Nanobody design against adenosylmethionine decarboxylase

The target is adenosylmethionine decarboxylase from Betaproteobacteria, possibly a single domain of it: MDDTGYHYIIDMKVRSAAVLNSPLLLQRIFDEALLSFTVLKSDYFQFSGGGEGVTGFFLLSESHCSYHTYPENNYIAIDVFTCGKDPGNIAAILAKSLDAVTYNSRYILRGSKQAGLVMQQNKFAALTS

The starting nanobody, numbered sequentially along its chain: EVQLVESGGGLVQPGGSLRLSCAASGRTEGIYIVGWFRQAPGKGRELVASISWETGRTYYPDSVEGRFTISRDNAKRMVYLQMNSLRAEDTAVYYCAAKALDYPANEYAYWGQGTQVTVSS

Folding the sequences together gives this model.
Amino acid sequence: MDDTGYHYIIDMKVRSAAVLNSPLLLQRIFDEALLSFTVLKSDYFQFSGGGEGVTGFFLLSESHCSYHTYPENNYIAIDVFTCGKDPGNIAAILAKSLDAVTYNSRYILRGSKQAGLVMQQNKFAALTS
Amino acid sequence: EVQLVESGGGLVQPGGSLRLSCAASGRTEGIYIVGWFRQAPGKGRELVASISWETGRTYYPDSVEGRFTISRDNAKRMVYLQMNSLRAEDTAVYYCAAKALDYPANEYAYWGQGTQVTVSS
């Protein structure tokens, strides 16, 4: 069974802070961007008081997607982690929907093959003995 | 408050084509994604096509890619599924379903009654 995952790490600056403090609109934008995935659960939390912003997530059958907005900086941090399936142009889709001014997207491969560094080091096993 | 009604199902030979229609009525202004699902006997429901109501962006799983096409006509409140190159494994009840703003993002809030598609020689 292939357990390879694609973990996209995306940073975006957006034109309008208004969308970054609109949780229902954010959930719709992300749900539309995740059209090719099965969303099992989703939720969000909108901050108030001294800071504004929304933290939201989507539990997917293939893993997860989450975001954290910083309206004061016109900034949103986005994680998209999917197993067995490359999410393709997810950053470009989100950038268009969020009206991004600039963004950076990179990914890390995840999977059992990547855990080889832990197998080469038995320091934790010695500490628990 | 939203009603979805499918039509266009029937019996067709392998390699044939069918066009399914989904008519939406009621308070449709909150709908943002429409999907077609199918359920074969003894199996769970599976998504076979979806479309963003606003942008028209679409998705298809590998099993139907290149054979099925979803489209919409927002003025008529219609969504269509064109099914070409039909195979025996496409036999199922097909359902139209919609997501709406006032429901959780992980739920299709509204479902049609289903229409039977049978592919048989």

All structures and changes in binding described here are predictions, not measurements.

What does Y32->F/I33->V/S50->N/Y59->R do across the nanobody's CDR1 and CDR2?

Result: It is expected to hurt badly, and no reliable complex emerges. F32 lacks the hydroxyl of Y32, which hydrogen-bonds to target D31, while V33 and R59 replace side chains resting on target L35. No single change can be blamed.

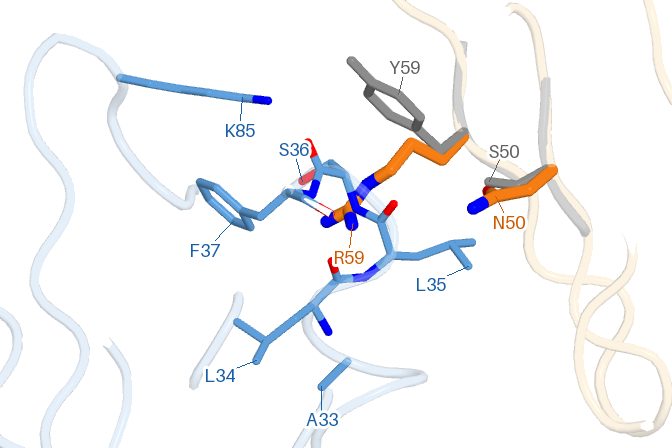
Y59->R and S50->N are overlaid on the earlier pose near target L35 and S36, with old side chains gray, new ones orange and target residues blue. Only one of the repeated predictions is pictured each time, with dashes for its possible hydrogen bonds; the text counts only contacts that most of the models share.

How does S52->Y/R57->I fare in CDR2?

Result: A large loss is predicted, with the binder's placement uncertain. R57 hydrogen-bonds to the backbone of target E32, which an isoleucine side chain cannot do. Tyrosine also adds bulk where S52 only grazes that residue.

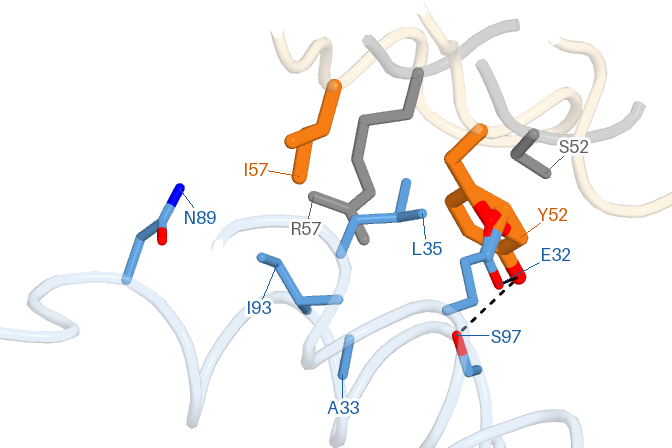
R57->I and S52->Y are shown with target E32, L35 and I93.

What about Y32->D/R57->W?

Result: This pair should hurt greatly, and it yields no dependable structure. Aspartate brings negative charge toward target D31 and E32, and tryptophan replaces a flexible hydrogen-bond donor with a rigid ring. Either could be responsible.

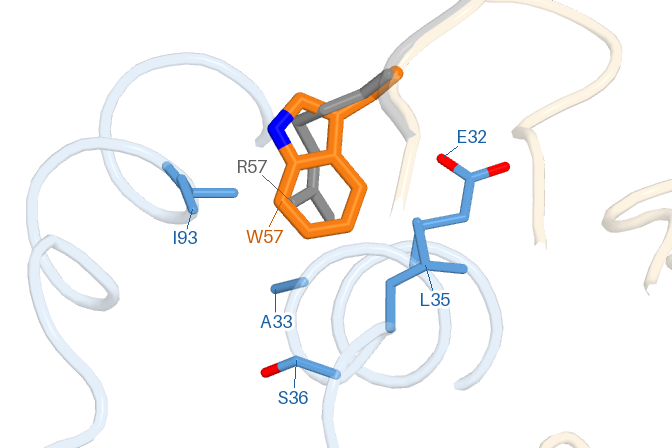
R57->W is overlaid on the earlier pose near target E32, L35 and I93.

What happens with R57->I alone?

Result: It is expected to hurt. I57 still touches target L35 but loses target I93 and the bond to the E32 backbone, suggesting that arginine's reach and polar tip both matter. The loss is milder than with S52->Y included, so that tyrosine probably adds harm of its own.

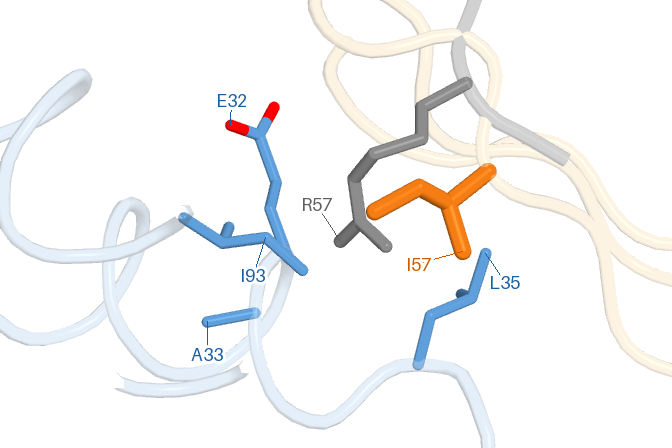
R57->I is shown with target E32, A33, L35 and I93.

How does Y32->F/E54->G compare with the starting design?

Result: Predicted binding falls steeply. F32 stays against target R28 and D31 but loses the hydrogen bond to D31 and the contact with E32. G54 gives up a faint touch on target R28. The missing hydroxyl is a plausible cause, though glycine may also loosen CDR2.

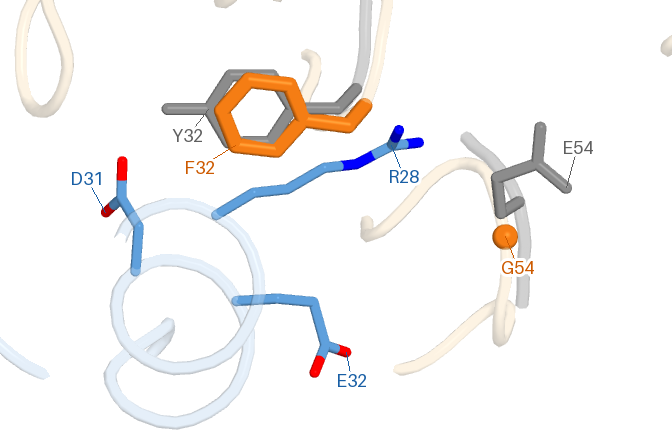
Y32->F and E54->G are shown with target R28, D31 and E32.

What comes of Y59->L/N106->D, in CDR2 and CDR3?

Result: The pair is expected to hurt severely, leaving no trustworthy pose. Y59 lies on target L35 and S36, and N106 hydrogen-bonds to the backbone of target strand residue L40. Leucine offers less surface, and aspartate cannot donate a side-chain hydrogen bond, but their effects are not separated.

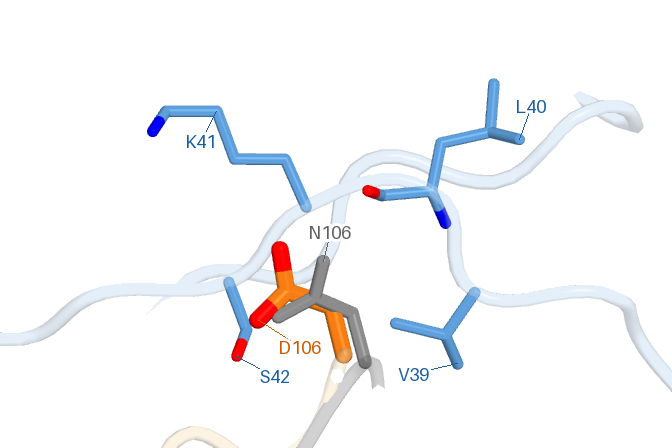
N106->D is shown with target V39, L40, K41 and S42.

Where does S50->A/T58->N/K99->Q/A105->R lead?

Result: It leads to a large predicted loss and an unsettled complex. S50 and T58 only brush target L35. The CDR3 changes look more disruptive, removing K99's salt bridge to target D31 and putting a long side chain where A105 sits against that same aspartate.

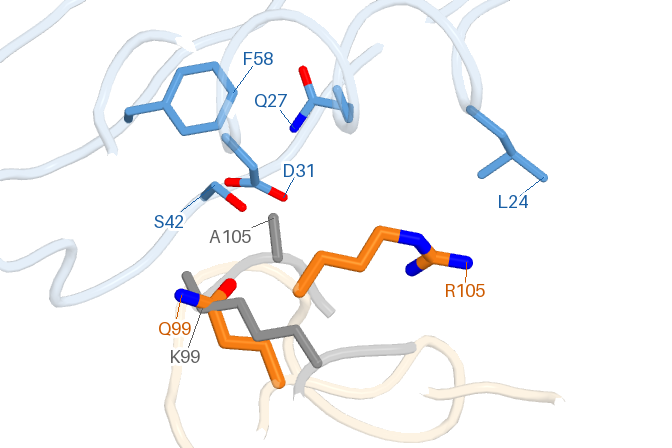
A105->R and K99->Q are shown with target Q27, D31 and S42.

And Y32->R/S50->N/S52->T/K99->M?

Result: These changes are expected to hurt heavily, and the binder finds no convincing position. Both of its polar partners for target D31, Y32 and K99, are replaced. Methionine has roughly lysine's length without its charge, and the new arginine does not appear to compensate.

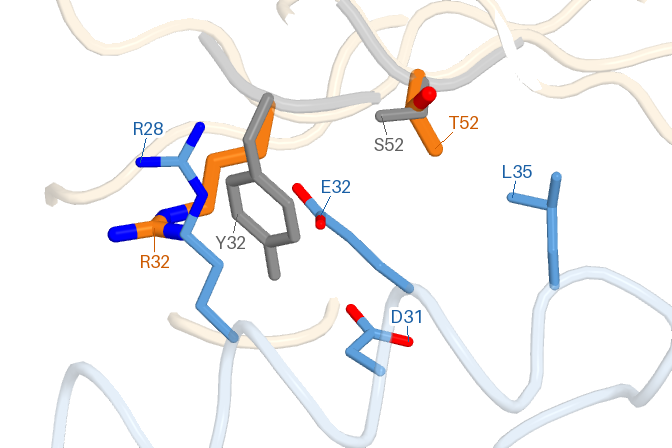
Y32->R and S52->T are overlaid on the earlier pose near target R28, D31, E32 and L35.

What does K99->Q do by itself?

Result: It should hurt greatly, and no reliable pose is found. Neutral glutamine cannot form the salt bridge to target D31, so that charge pair looks like an anchor. This change could by itself account for the loss in the earlier trial containing it.

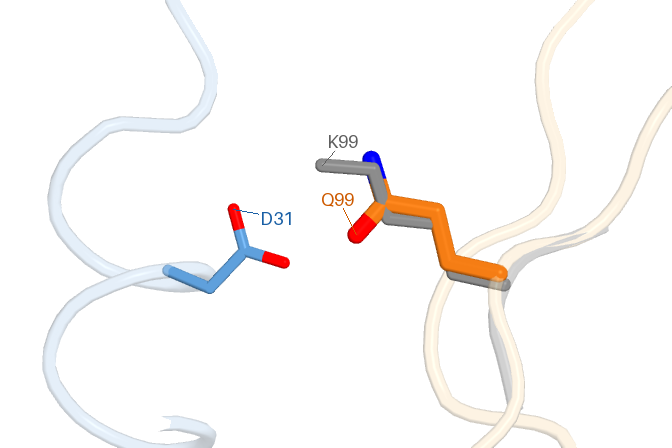
K99->Q is overlaid on the earlier pose beside target D31.

How does CDR2 take T55->Q/Y59->S?

Result: The pair is expected to help, and it becomes the best design so far. T55 has no lasting contact, whereas the longer Q55 reaches target helix residue S97 with a hydrogen bond. S59 still touches target L35 and S36, though binder K99 packs less against target D31. The new bond is a likely benefit, but Q55 is not tested alone.

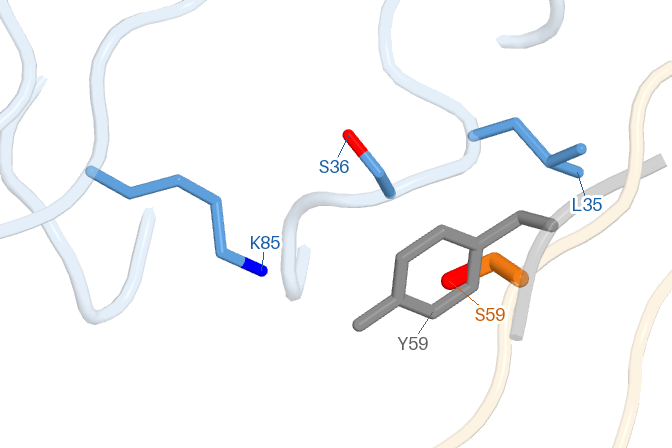
Y59->S is shown with target L35, S36 and K85.

Building on that, what does E54->Y/S59->Y/A100->S/A105->N bring?

Result: Predicted binding improves, and all four changes are kept. Where E54 has only glancing contacts, Y54 lies against target R28 and E32, and its backbone bonds to E32. Removing a negative charge near that glutamate may also help. Binder S52 gains a hydrogen bond to target E32, and both S50 and S52 settle on target L35.

The restored Y59 touches the same residues as serine, S100 makes no steady contact, and N105 trades a contact with target Q27 for a light one with S42. Y54 is the most visible contributor, though the credit cannot be divided.

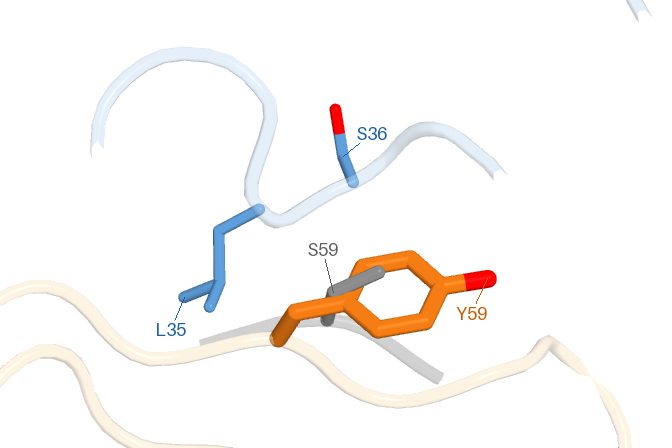
S59->Y is shown with target L35 and S36.

What follows from I33->L/R57->K/Y59->V/L101->T?

Result: A large loss is expected, with no clear binding position. Although leucine and lysine seem conservative, I33 fits against target D31, E32 and L35, and R57 now bonds to the backbone of both E32 and A33, which lysine's smaller tip may not manage. V59 and T101 also shrink side chains that touch the target.

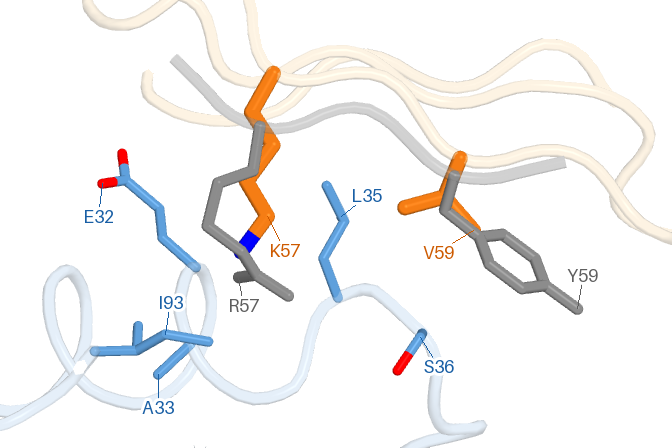
R57->K and Y59->V are shown with target E32, A33, L35 and S36.

What is the effect of N106->G in CDR3?

Result: It is expected to help and is carried forward. By this stage N106 hydrogen-bonds to target Q27 and S42 and touches D31 and F58. Glycine gives up the side chain and bonds to S42 through its backbone. Binder N105 gains a backbone-to-backbone bond with that strand residue and P104 meets target L24, while S52 loses its bond to target E32. Glycine's small size and flexibility probably let the loop lie closer to the strand.

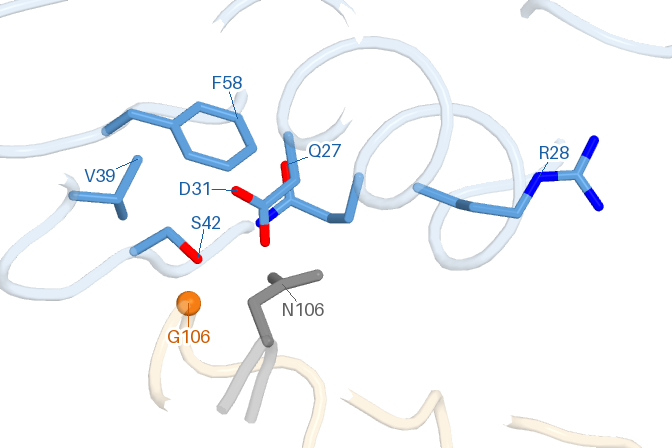
N106->G is shown with target Q27, D31, S42 and F58.

How does Y59->W/N105->G compare with the best design so far?

Result: The prediction is that it hurts. W59 still rests on target L35 and S36, and G105 keeps the backbone bond to target S42, so the contacts do not explain the loss.

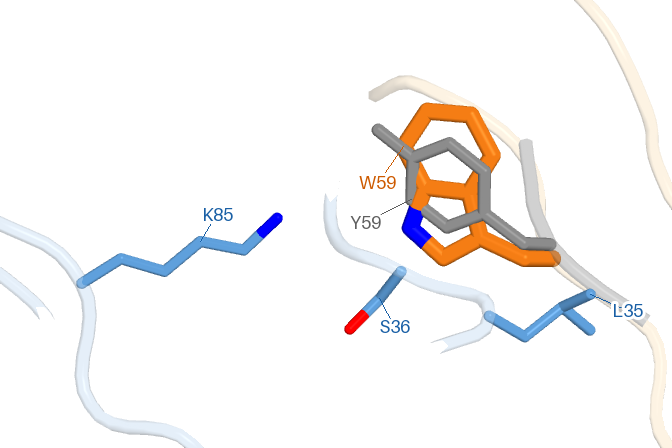
Y59->W is shown with target L35, S36 and K85.

What does S52->N/W53->K/R57->Y/Y59->F do to CDR2?

Result: Binding is expected to suffer greatly. Y57 keeps only target I93, losing the backbone bonds to E32 and A33. N52 leaves target L35, and K53 lacks the bond W53's backbone makes to target E32, while F59 keeps its contacts. Binder Y54 and Q55 lose hydrogen bonds too, suggesting that the loop grips the target helix as a unit.

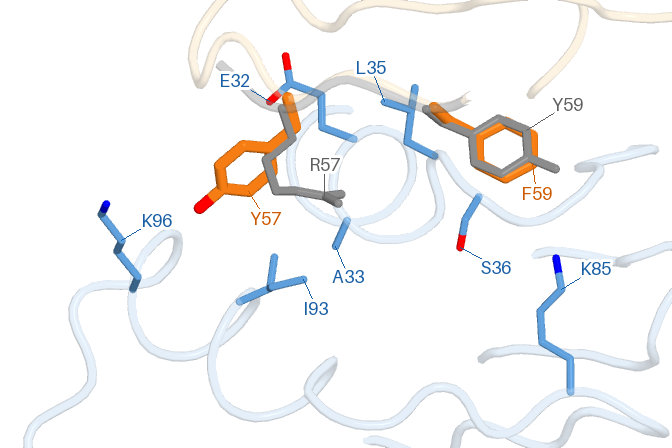
R57->Y and Y59->F are shown with target E32, A33, L35, S36 and I93.

What about S50->D/G106->A?

Result: This is expected to hurt badly, and no pose is dependable. D50 places a charge against hydrophobic target L35, while A106 adds a methyl where the backbone approaches target S42. Either might upset the fit.

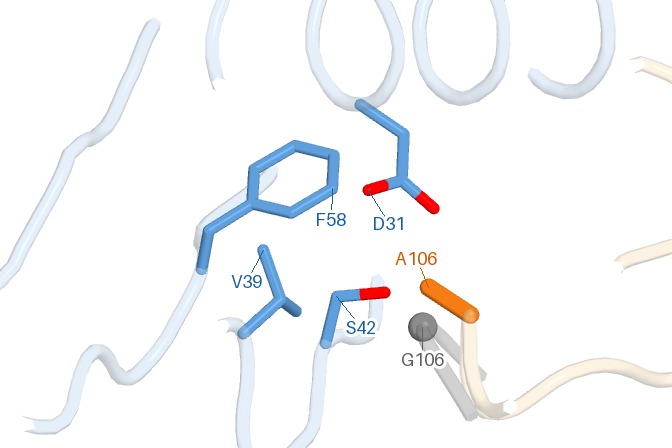
G106->A is overlaid on the earlier pose near target D31, V39, S42 and F58.

How does Y32->V fare in CDR1?

Result: Predicted binding weakens. Valine keeps target R28 but loses both packing and the hydrogen bond to D31. In CDR2, S50 comes off target L35 and Q55 loses bonds to the backbone of target I29 and A33. Tyrosine's length and hydroxyl therefore seem to help seat the neighboring loop as well.

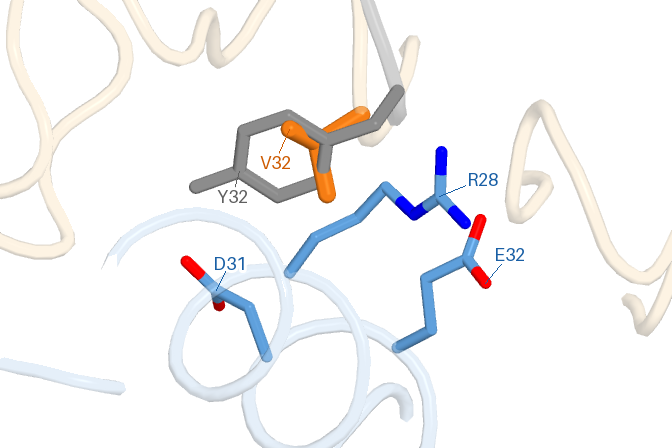
Y32->V is shown with target R28, D31 and E32.

The best design overall carries E54->Y/T55->Q/A100->S/A105->N/N106->G and is predicted to bind far better than the start, with a confidently modelled interface: EVQLVESGGGLVQPGGSLRLSCAASGRTEGIYIVGWFRQAPGKGRELVASISWYQGRTYYPDSVEGRFTISRDNAKRMVYLQMNSLRAEDTAVYYCAAKSLDYPNGEYAYWGQGTQVTVSS

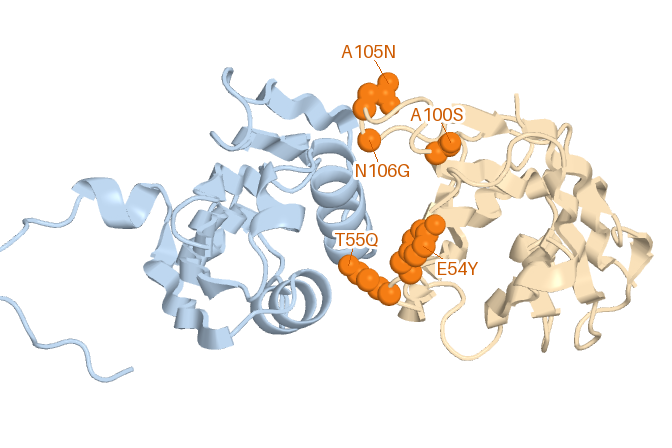
The whole final complex is shown with the target pale blue, the binder pale orange and side chains that differ from the start as orange spheres.

The predictions favor a binder that grips the target helix around R28, D31 and E32. Target D31 wants a positive partner, K99, and the ring and hydroxyl of Y32. In CDR2, the favored arrangement has Y54 against target R28 and E32, Q55 reaching target S97, and R57 bonding to the backbone of target E32 and A33. Target L35 is covered by binder I33, R57 and Y59 and the small S50 and S52, although position 59 also accepts serine in one improved design. In CDR3, L101 and P104 cover target L24, and glycine at 106 appears to let the backbone meet target S42.

The predictions argue against neutralizing K99, shortening Y32 or making R57 hydrophobic. Bulk at 52, negative charge at 32 or 50, and alanine or aspartate at 106 also look unfavorable, though these are seen only alongside other changes.